The starting design was a 74-residue helical minibinder set against a DNA-binding response regulator of the OmpR family from Nocardioides. Every structure and binding outcome described here was computed, not measured.

Target sequence, possibly a single domain: MVTPGRILVAERDPELLELVVPVLRLAGHRVTAARDGLQALGLWRNQPFDLVVLGMVLPRLTGLEVLHELRADAERTQSAVIMLSSLGTREEVRTAVLAGADEVLATPFTVQVLRTRVEELLAERALVGAST

Starting binder sequence: MSLRERQKKRKEIFKRFKTPEEILKFLEEEAEKSGNEEMKEAIEEEKKYAKILGTSGKARMAALVRMIEYFKEN

A model of the two together, with the target as the first chain:
């Protein structure tokens, strides 16, 4: 049994959302979807999320801009972040990790790999929170 | 890397460094000693974004700790 999480999935590609969101919901998670960065940031600011799956390319605010805003917020409980990287270059991965991504997952990926990484991070987050 | 190992390594970093400036100085010295251009680029990017976003205190400490962890693993 996996720990249910509150997950925000921010991705501009509706086909990718339609692939990812149902898989995570079937796993027992509460999933909210956003297709642009400003919507994603607004949702994150207005309700708690344990994890964010965040596309690199989003309208209005890019994935990195959203990530920088999340990580600069000193008042809110932080979320785990998986960045979805379309280029997969060493430089893109480095930039995302240093900006505060907990994981970077290159496209194309299987939904099962994404689900596994989500559940690993949720478990790690729960343990870190317990030891603070 | 396991969660326990990550937590232990972070504790050691926080024992060694108390301010963002201490970590930044350490990273700059390591980049110069090693000639690691990727590390030099990452340091300059961090400074740029910290200035643009006004990042300080705990948030900046976390960013610089991520940089230590990244280059120790890579």
């Amino acid at each position: 049994m996996v720990t249910p999480g509150r997950i925000l999935v921010a991705e501009r590609d509706p086909e990718l959302l339609e692939l990812v969101v149902p898989v995570l919901r079937l796993a027992g998670h509460r999933v909210t979807a956003a297709r642009d960065g400003l919507q994603a940031l607004g949702l994150w600011r207005n309700q708690p999320f344990d994890l964010v799956v965040l596309g690199m390319v989003l309208p209005r605010l890019t994935g990195l801009e959203v990530l920088h805003e999340l990580r600069a917020d000193a008042e809110r409980t932080q979320s785990a972040v998986i960045m979805l990287s379309s280029l997969g270059t060493r430089e893109e991965v480095r930039t995302a990790v240093l900006a505060g991504a907990d994981e970077v997952l290159a496209t194309p990926f299987t939904v099962q790999v994404l689900r596994t990484r989500v559940e690993e991070l949720l478990a790690e987050r729960a343990l870190v929170g317990a030891s603070t | 890397m396991s969660l326990r190992e990550r937590q232990k390594k972070r504790k050691e970093i926080f024992k060694r460094f108390k301010t963002p400036e201490e970590i930044l100085k350490f990273l700059e010295e390591e980049a110069e000693k090693s000639g690691n251009e990727e590390m030099k680029e990452a340091i300059e990017e961090e400074k740029k974004y910290a200035k643009i976003l006004g990042t300080s205190g705990k948030a900046r400490m976390a960013a610089l700790v991520r940089m230590i962890e990244y280059f120790k693993e890579n």

Three binder helices met the target. On helix 1, Leu3 and Gln7 rested against target Glu124 and Val128, respectively. On helix 3, Glu38, Glu41 and Glu45 formed salt bridges with target Arg94, while Tyr49 and Leu53 lay against target His68. Helix 4 brought Arg66, Met67 and Tyr70 to the surface around target Leu98. Each mutant introduced one or more binder swaps into the best design so far and was compared with it.

## Leu3Ala

With Leu3Ala included, the binder was predicted to underperform the starting design. Leu3 had leaned on target Glu124, and the mutant could not be placed reliably on the target. Alanine may have been too short to preserve that packing.

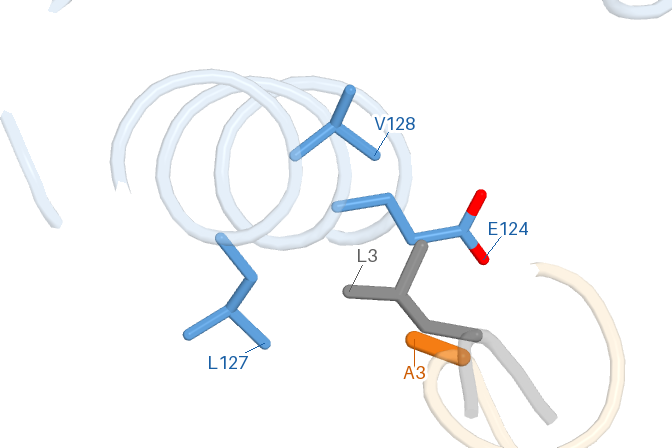
Leu3Ala overlaid on the earlier pose near target Glu124, Leu127 and Val128, with the old side chain gray, the new one orange and target residues blue. The close-ups each come from a single predicted structure, whose polar contacts are dashed; a bond that most other predictions lack is treated as absent in the text.

## Tyr49Ala + Arg66Phe

As a variant of the starting design, Tyr49Ala + Arg66Phe was a weaker predicted binder. Tyr49 had contacted target His68, and Arg66 had hydrogen-bonded to the backbone of target Leu98 and Ala99, which a phenylalanine side chain cannot do. No dependable binding arrangement emerged, and neither swap could be blamed alone.

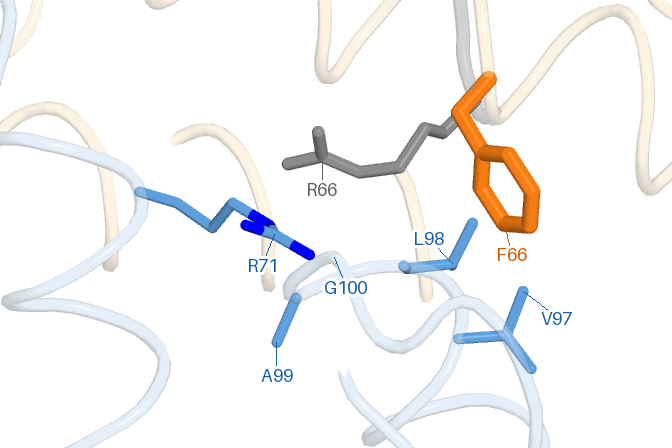
Arg66Phe overlaid on the earlier pose near target Arg71, Leu98 and Ala99.

## Glu45Asp + Arg66Glu

In the Glu45Asp + Arg66Glu mutant, the modelled interaction was weakened. The first swap shortened a salt-bridge partner of target Arg94. The second replaced a hydrogen-bond donor with an acid poorly suited to backbone carbonyls. Either could have contributed, and the mutant's position on the target was uncertain.

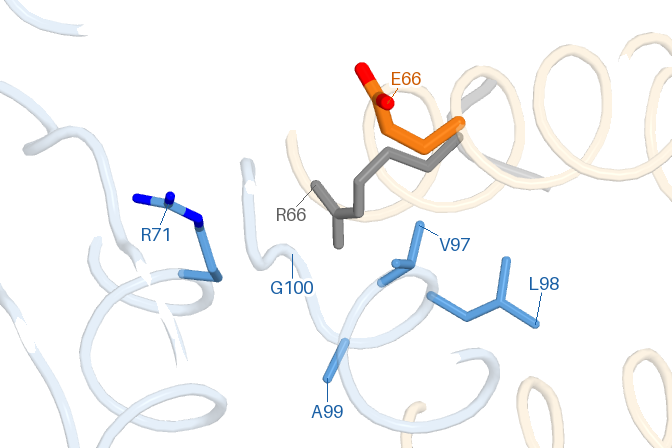
Arg66Glu overlaid on the earlier pose near target Arg71, Leu98 and Ala99.

## Met67Ile

Under Met67Ile, predicted binding was far better. Both side chains packed from helix 4 against target Leu98, but binder Leu53 and Thr55 now also reached target Ala72. The stiffer, branched isoleucine may have seated the binder more favorably while keeping the contact hydrophobic. The swap was carried forward.

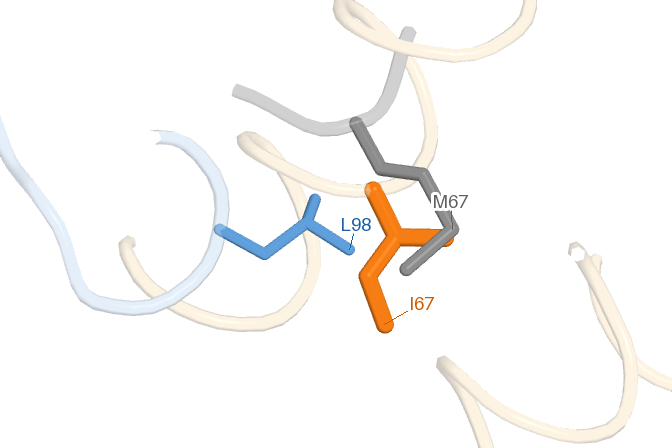
Met67Ile beside target Leu98.

## Ile67Gln

With Ile67Gln in place, the binder was expected to fall short of the best design so far. Glutamine only grazed target Leu98, suggesting that a polar amide suited this nonpolar partner less well. Ile67 was retained.

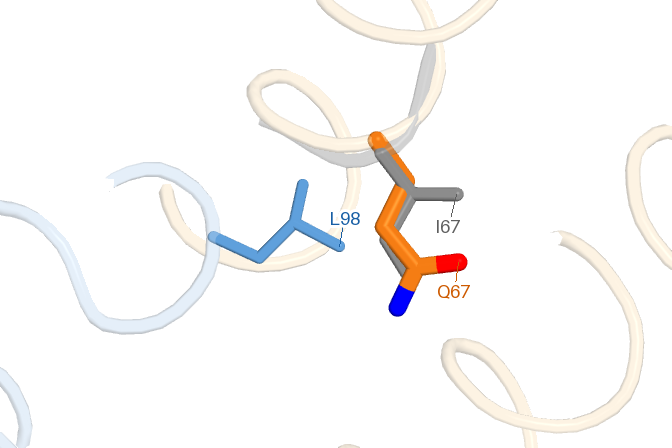
Ile67Gln beside target Leu98.

## Ala59Phe

Relative to the best design so far, Ala59Phe was a far weaker predicted binder. Ala59, on helix 4, had sat against target Ala72, whereas phenylalanine met target Ala74. Binder Thr55 lost its contact with target Ala72, and binder Arg66 its hydrogen bond to target Ala99. The ring was probably too bulky for this close approach.

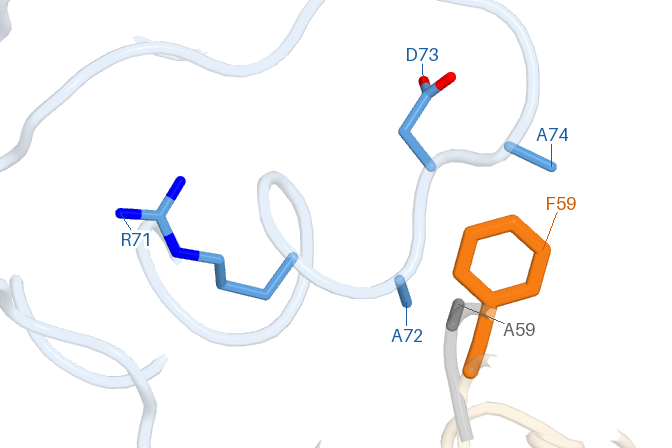
Ala59Phe near target Arg71, Ala72, Asp73 and Ala74.

## Ile23Ala

In the Ile23Ala mutant, the computed interaction was preserved. Neither residue at this helix 2 position contacted the target steadily. Hydrogen bonds appeared from the backbone of binder Arg4 to target Glu124 and from binder Arg6 to the backbone of target Asp102, without evident benefit. The swap was not kept.

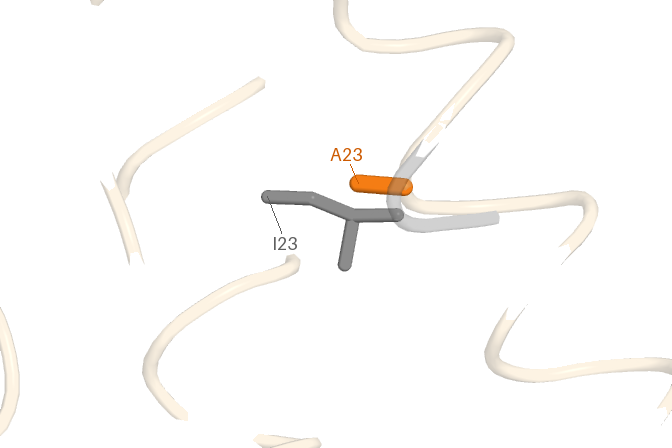
Ile23Ala, with no target residue near enough to draw.

## Phe14Ala

Under Phe14Ala, modelled binding was better. This helix 1 position had no lasting target contact before or after. Along the same helix, Arg4 gained packing against target Val128, and Arg6 traded its salt bridge with target Asp102 for a hydrogen bond to that residue's backbone. Removing the ring may have let the helix settle differently. The swap was carried forward with Met67Ile.

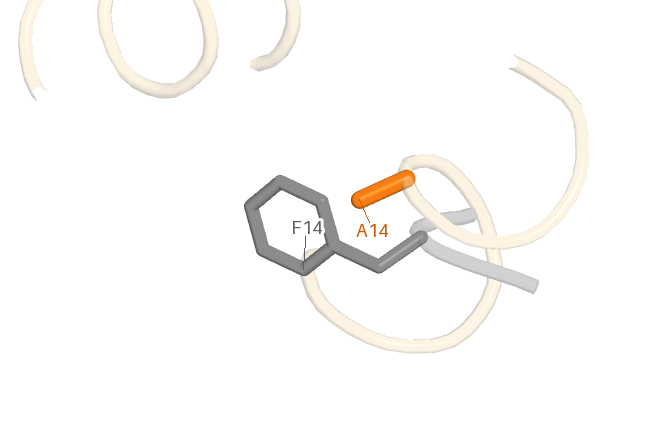
Phe14Ala, with no target residue near enough to draw.

## Ile23Ala on the Phe14Ala background

With Ile23Ala added to the updated design, the binder was predicted to track the best design so far closely. The position again made no steady target contact, consistent with a small role in binding. Ile23 stayed.

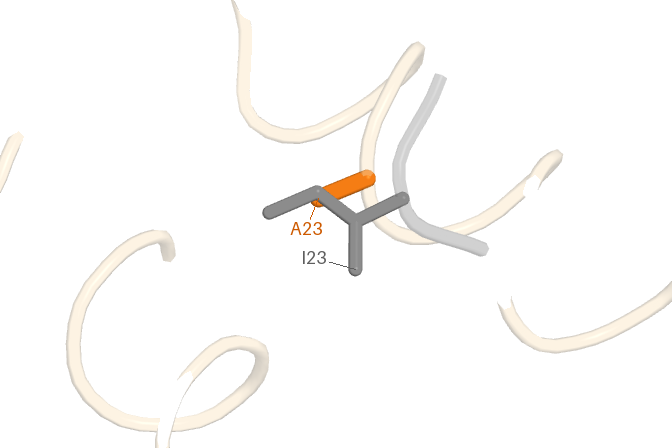
Ile23Ala, with no target residue within drawing range.

## Leu3Ala + Gln7Ala

As a variant of the best design so far, Leu3Ala + Gln7Ala was computed to bind more weakly. Ala3 kept the backbone hydrogen bond and packing with target Glu124 but did not reach target Arg125 as leucine had. Position 7 lost target Val128, and binder Arg6 lost its hydrogen bond to target Asp102. Together, the shorter side chains probably loosened the hold of helix 1.

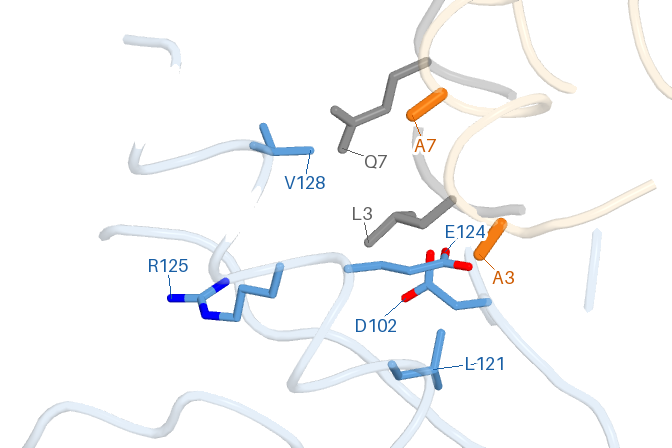
Leu3Ala + Gln7Ala near target Asp102, Glu124, Arg125 and Val128.

## Glu38Tyr

In the Glu38Tyr mutant, the predicted interaction was greatly weakened. Glu38 had formed salt bridges with target Arg90 and Arg94, while tyrosine kept only the packing against Arg94. Elsewhere, binder Tyr70 gained target Val97 and binder Arg4 lost target Val128. Removing a negative charge beside two arginines was the likeliest cause.

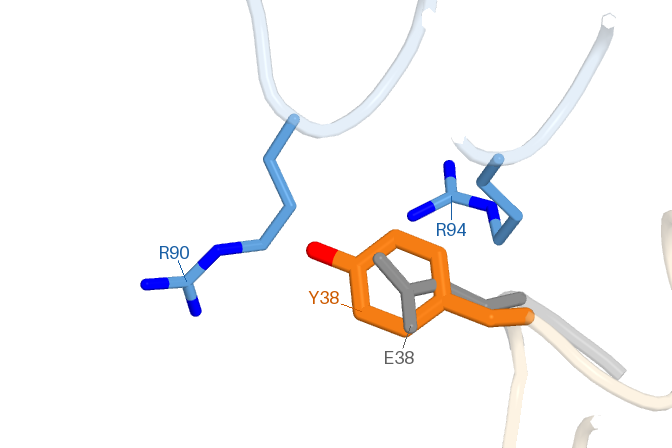
Glu38Tyr beside target Arg90 and Arg94.

## Leu3Glu + Leu53Ser

Under Leu3Glu + Leu53Ser, computed binding was far worse. Glu3 still touched target Glu124, but lacked leucine's backbone hydrogen bond and Arg125 contact and put a like charge near target Asp102. Leu53 had covered target His68, Glu69 and Ala72, which serine scarcely reached. Repulsion and lost packing were both plausible causes and could not be separated.

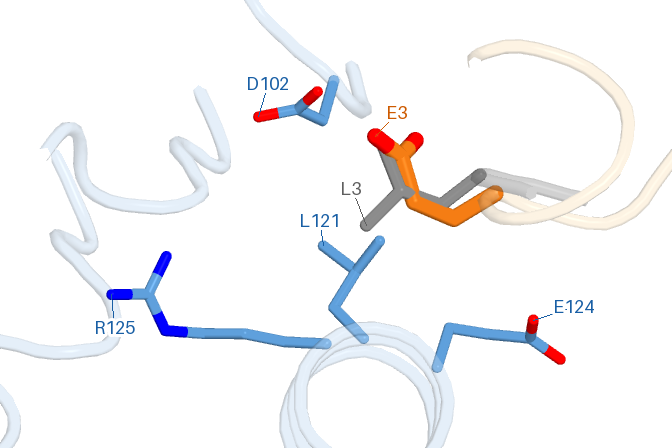
Leu3Glu near target Asp102, Leu121, Glu124 and Arg125.

## Arg66Val

Carrying Arg66Val, the binder was predicted to fall far behind the best design so far. Despite lying near the like charge of target Arg71, Arg66 had bonded to the backbone of target Leu98 and Ala99 and rested on Gly100. Valine offers neither that reach nor side-chain donors, which may explain why no reliable complex was obtained.

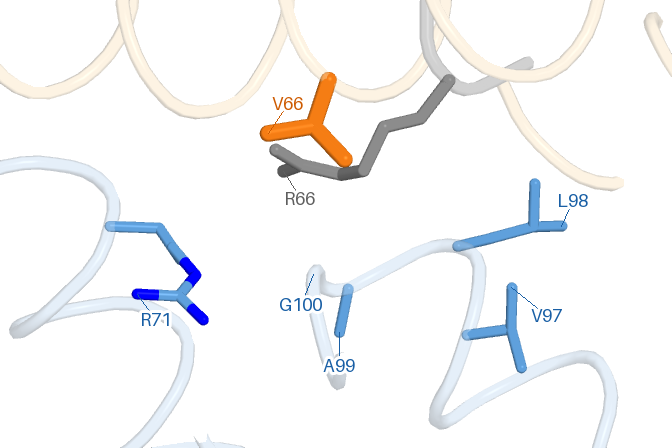
Arg66Val near target Arg71, Leu98, Ala99 and Gly100.

## Glu45Thr + Thr55Val

Compared with the best design so far, Glu45Thr + Thr55Val was a much weaker modelled binder. By this stage Glu45 only brushed target His68 and Thr95, while the loop residue Thr55 lay against target Ala72. The mutant's placement was unresolved, and these modest contacts did not explain so large a loss.

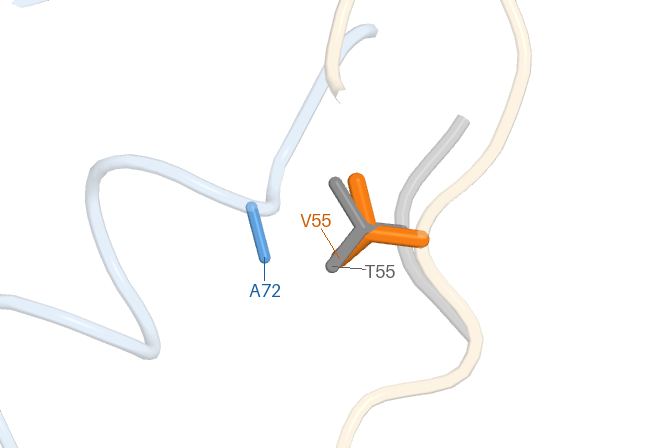
Thr55Val overlaid on the earlier pose beside target Ala72.

## Glu69Tyr + Lys72Ile

In the Glu69Tyr + Lys72Ile mutant, the predicted interaction was strengthened. Neither helix 4 position held a steady target contact before or after. However, the backbone of binder Arg4 gained a hydrogen bond to target Glu124, and binder Ala59 reached target Ala74. The benefit appeared indirect and could not be assigned to either swap. Both were carried forward.

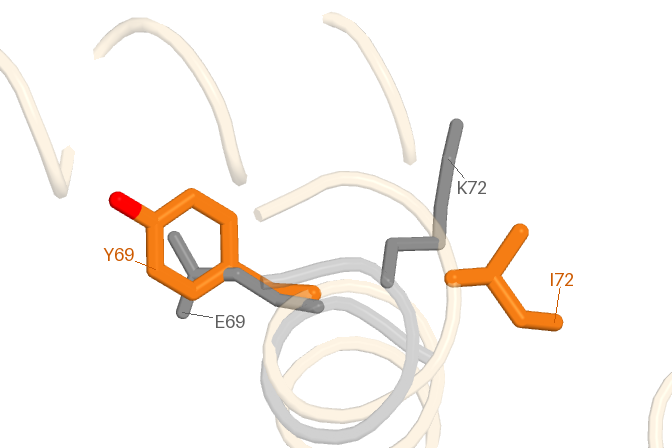
Glu69Tyr + Lys72Ile, with no target residue near enough to draw.

## Arg4Met

Under Arg4Met, modelled binding was essentially unaffected. Methionine kept the backbone hydrogen bond to target Glu124 and the packing against Val128, and added Leu127, while binder Ala59 lost target Ala74. The charge at this helix 1 position therefore seemed dispensable. The swap was not adopted.

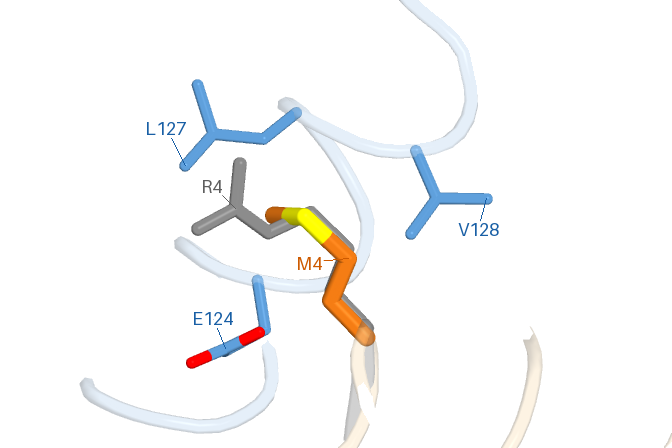
Arg4Met near target Glu124, Leu127 and Val128.

## Arg66Ala

With Arg66Ala included, the binder was expected to underperform the best design so far by a wide margin. A methyl group cannot reproduce arginine's hydrogen bonds to the backbone of target Leu98 and Ala99, and the mutant had no well-defined placement. As alanine suits helices, the loss pointed to missing contacts more than to a disturbed helix.

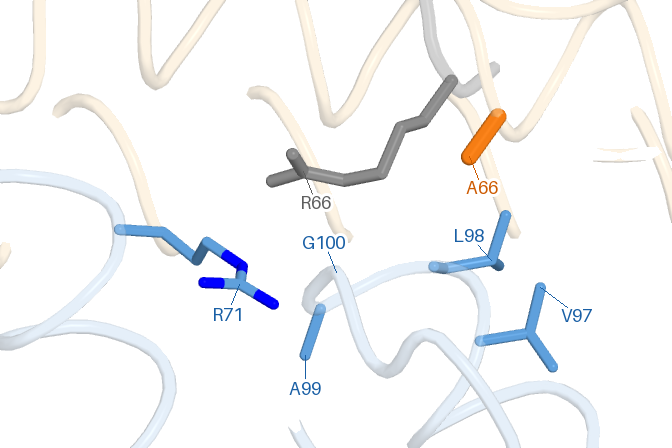
Arg66Ala near target Arg71, Leu98, Ala99 and Gly100.

## Tyr70Gly

As a variant of the best design so far, Tyr70Gly was a far weaker predicted binder. Tyr70 had lain against target Arg94 and Leu98, and without it the complex could not be modelled with confidence. Glycine removed the packing surface and may also have destabilized helix 4.

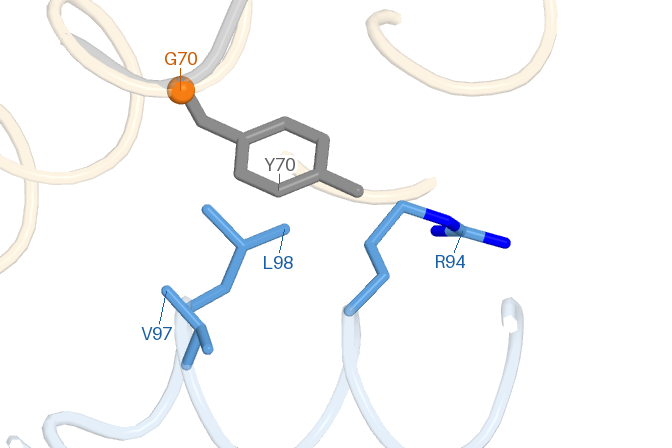
Tyr70Gly overlaid on the earlier pose near target Arg94, Val97 and Leu98.

## Overall design and target preferences

The best design overall carried Phe14Ala + Met67Ile + Glu69Tyr + Lys72Ile. It was predicted to bind far better than the start, with a confidently modelled interface.

Final binder sequence: MSLRERQKKRKEIAKRFKTPEEILKFLEEEAEKSGNEEMKEAIEEEKKYAKILGTSGKARMAALVRIIYYFIEN

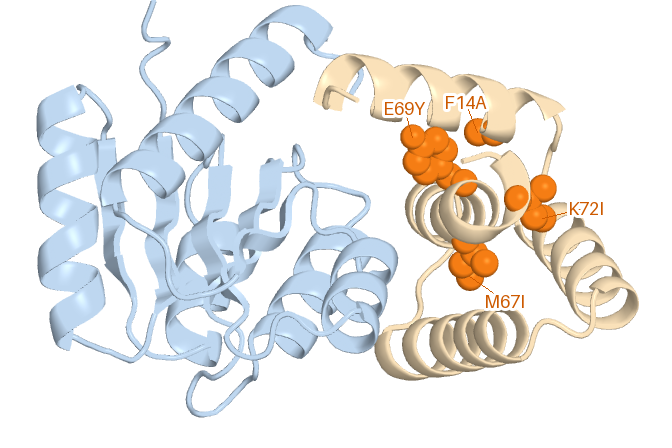
The final complex, with the target pale blue, the binder pale orange and side chains that differ from the start as orange spheres.

The predictions favored a binder anchored by helix 4 around target Leu98. Binder Arg66 supplied a long hydrogen-bond donor for the target backbone, Ile67 a branched hydrophobic side chain, and Tyr70 a broad ring against target Arg94 and Leu98. Ile67 was not among the final design's steady contacts, so part of its value may have been indirect. Position 59 favored a small residue near target Ala72 and Ala74, and position 38 an acid near target Arg90 and Arg94, although only its packing against Arg94 persisted in the final model.

Leucine was preferred at binder position 3, beside target Glu124 and Arg125. Support for binder Gln7, Tyr49, Leu53 and Thr55 came only from paired swaps. Away from the interface, Ala14 and the Tyr69 and Ile72 pair were favored, while the swaps tried at positions 4 and 23 made little difference. The predictions argued against replacing Arg66, stripping the side chains of Leu3 or Tyr70, adding bulk at position 59, placing a polar amide at position 67, or removing the charge at position 38.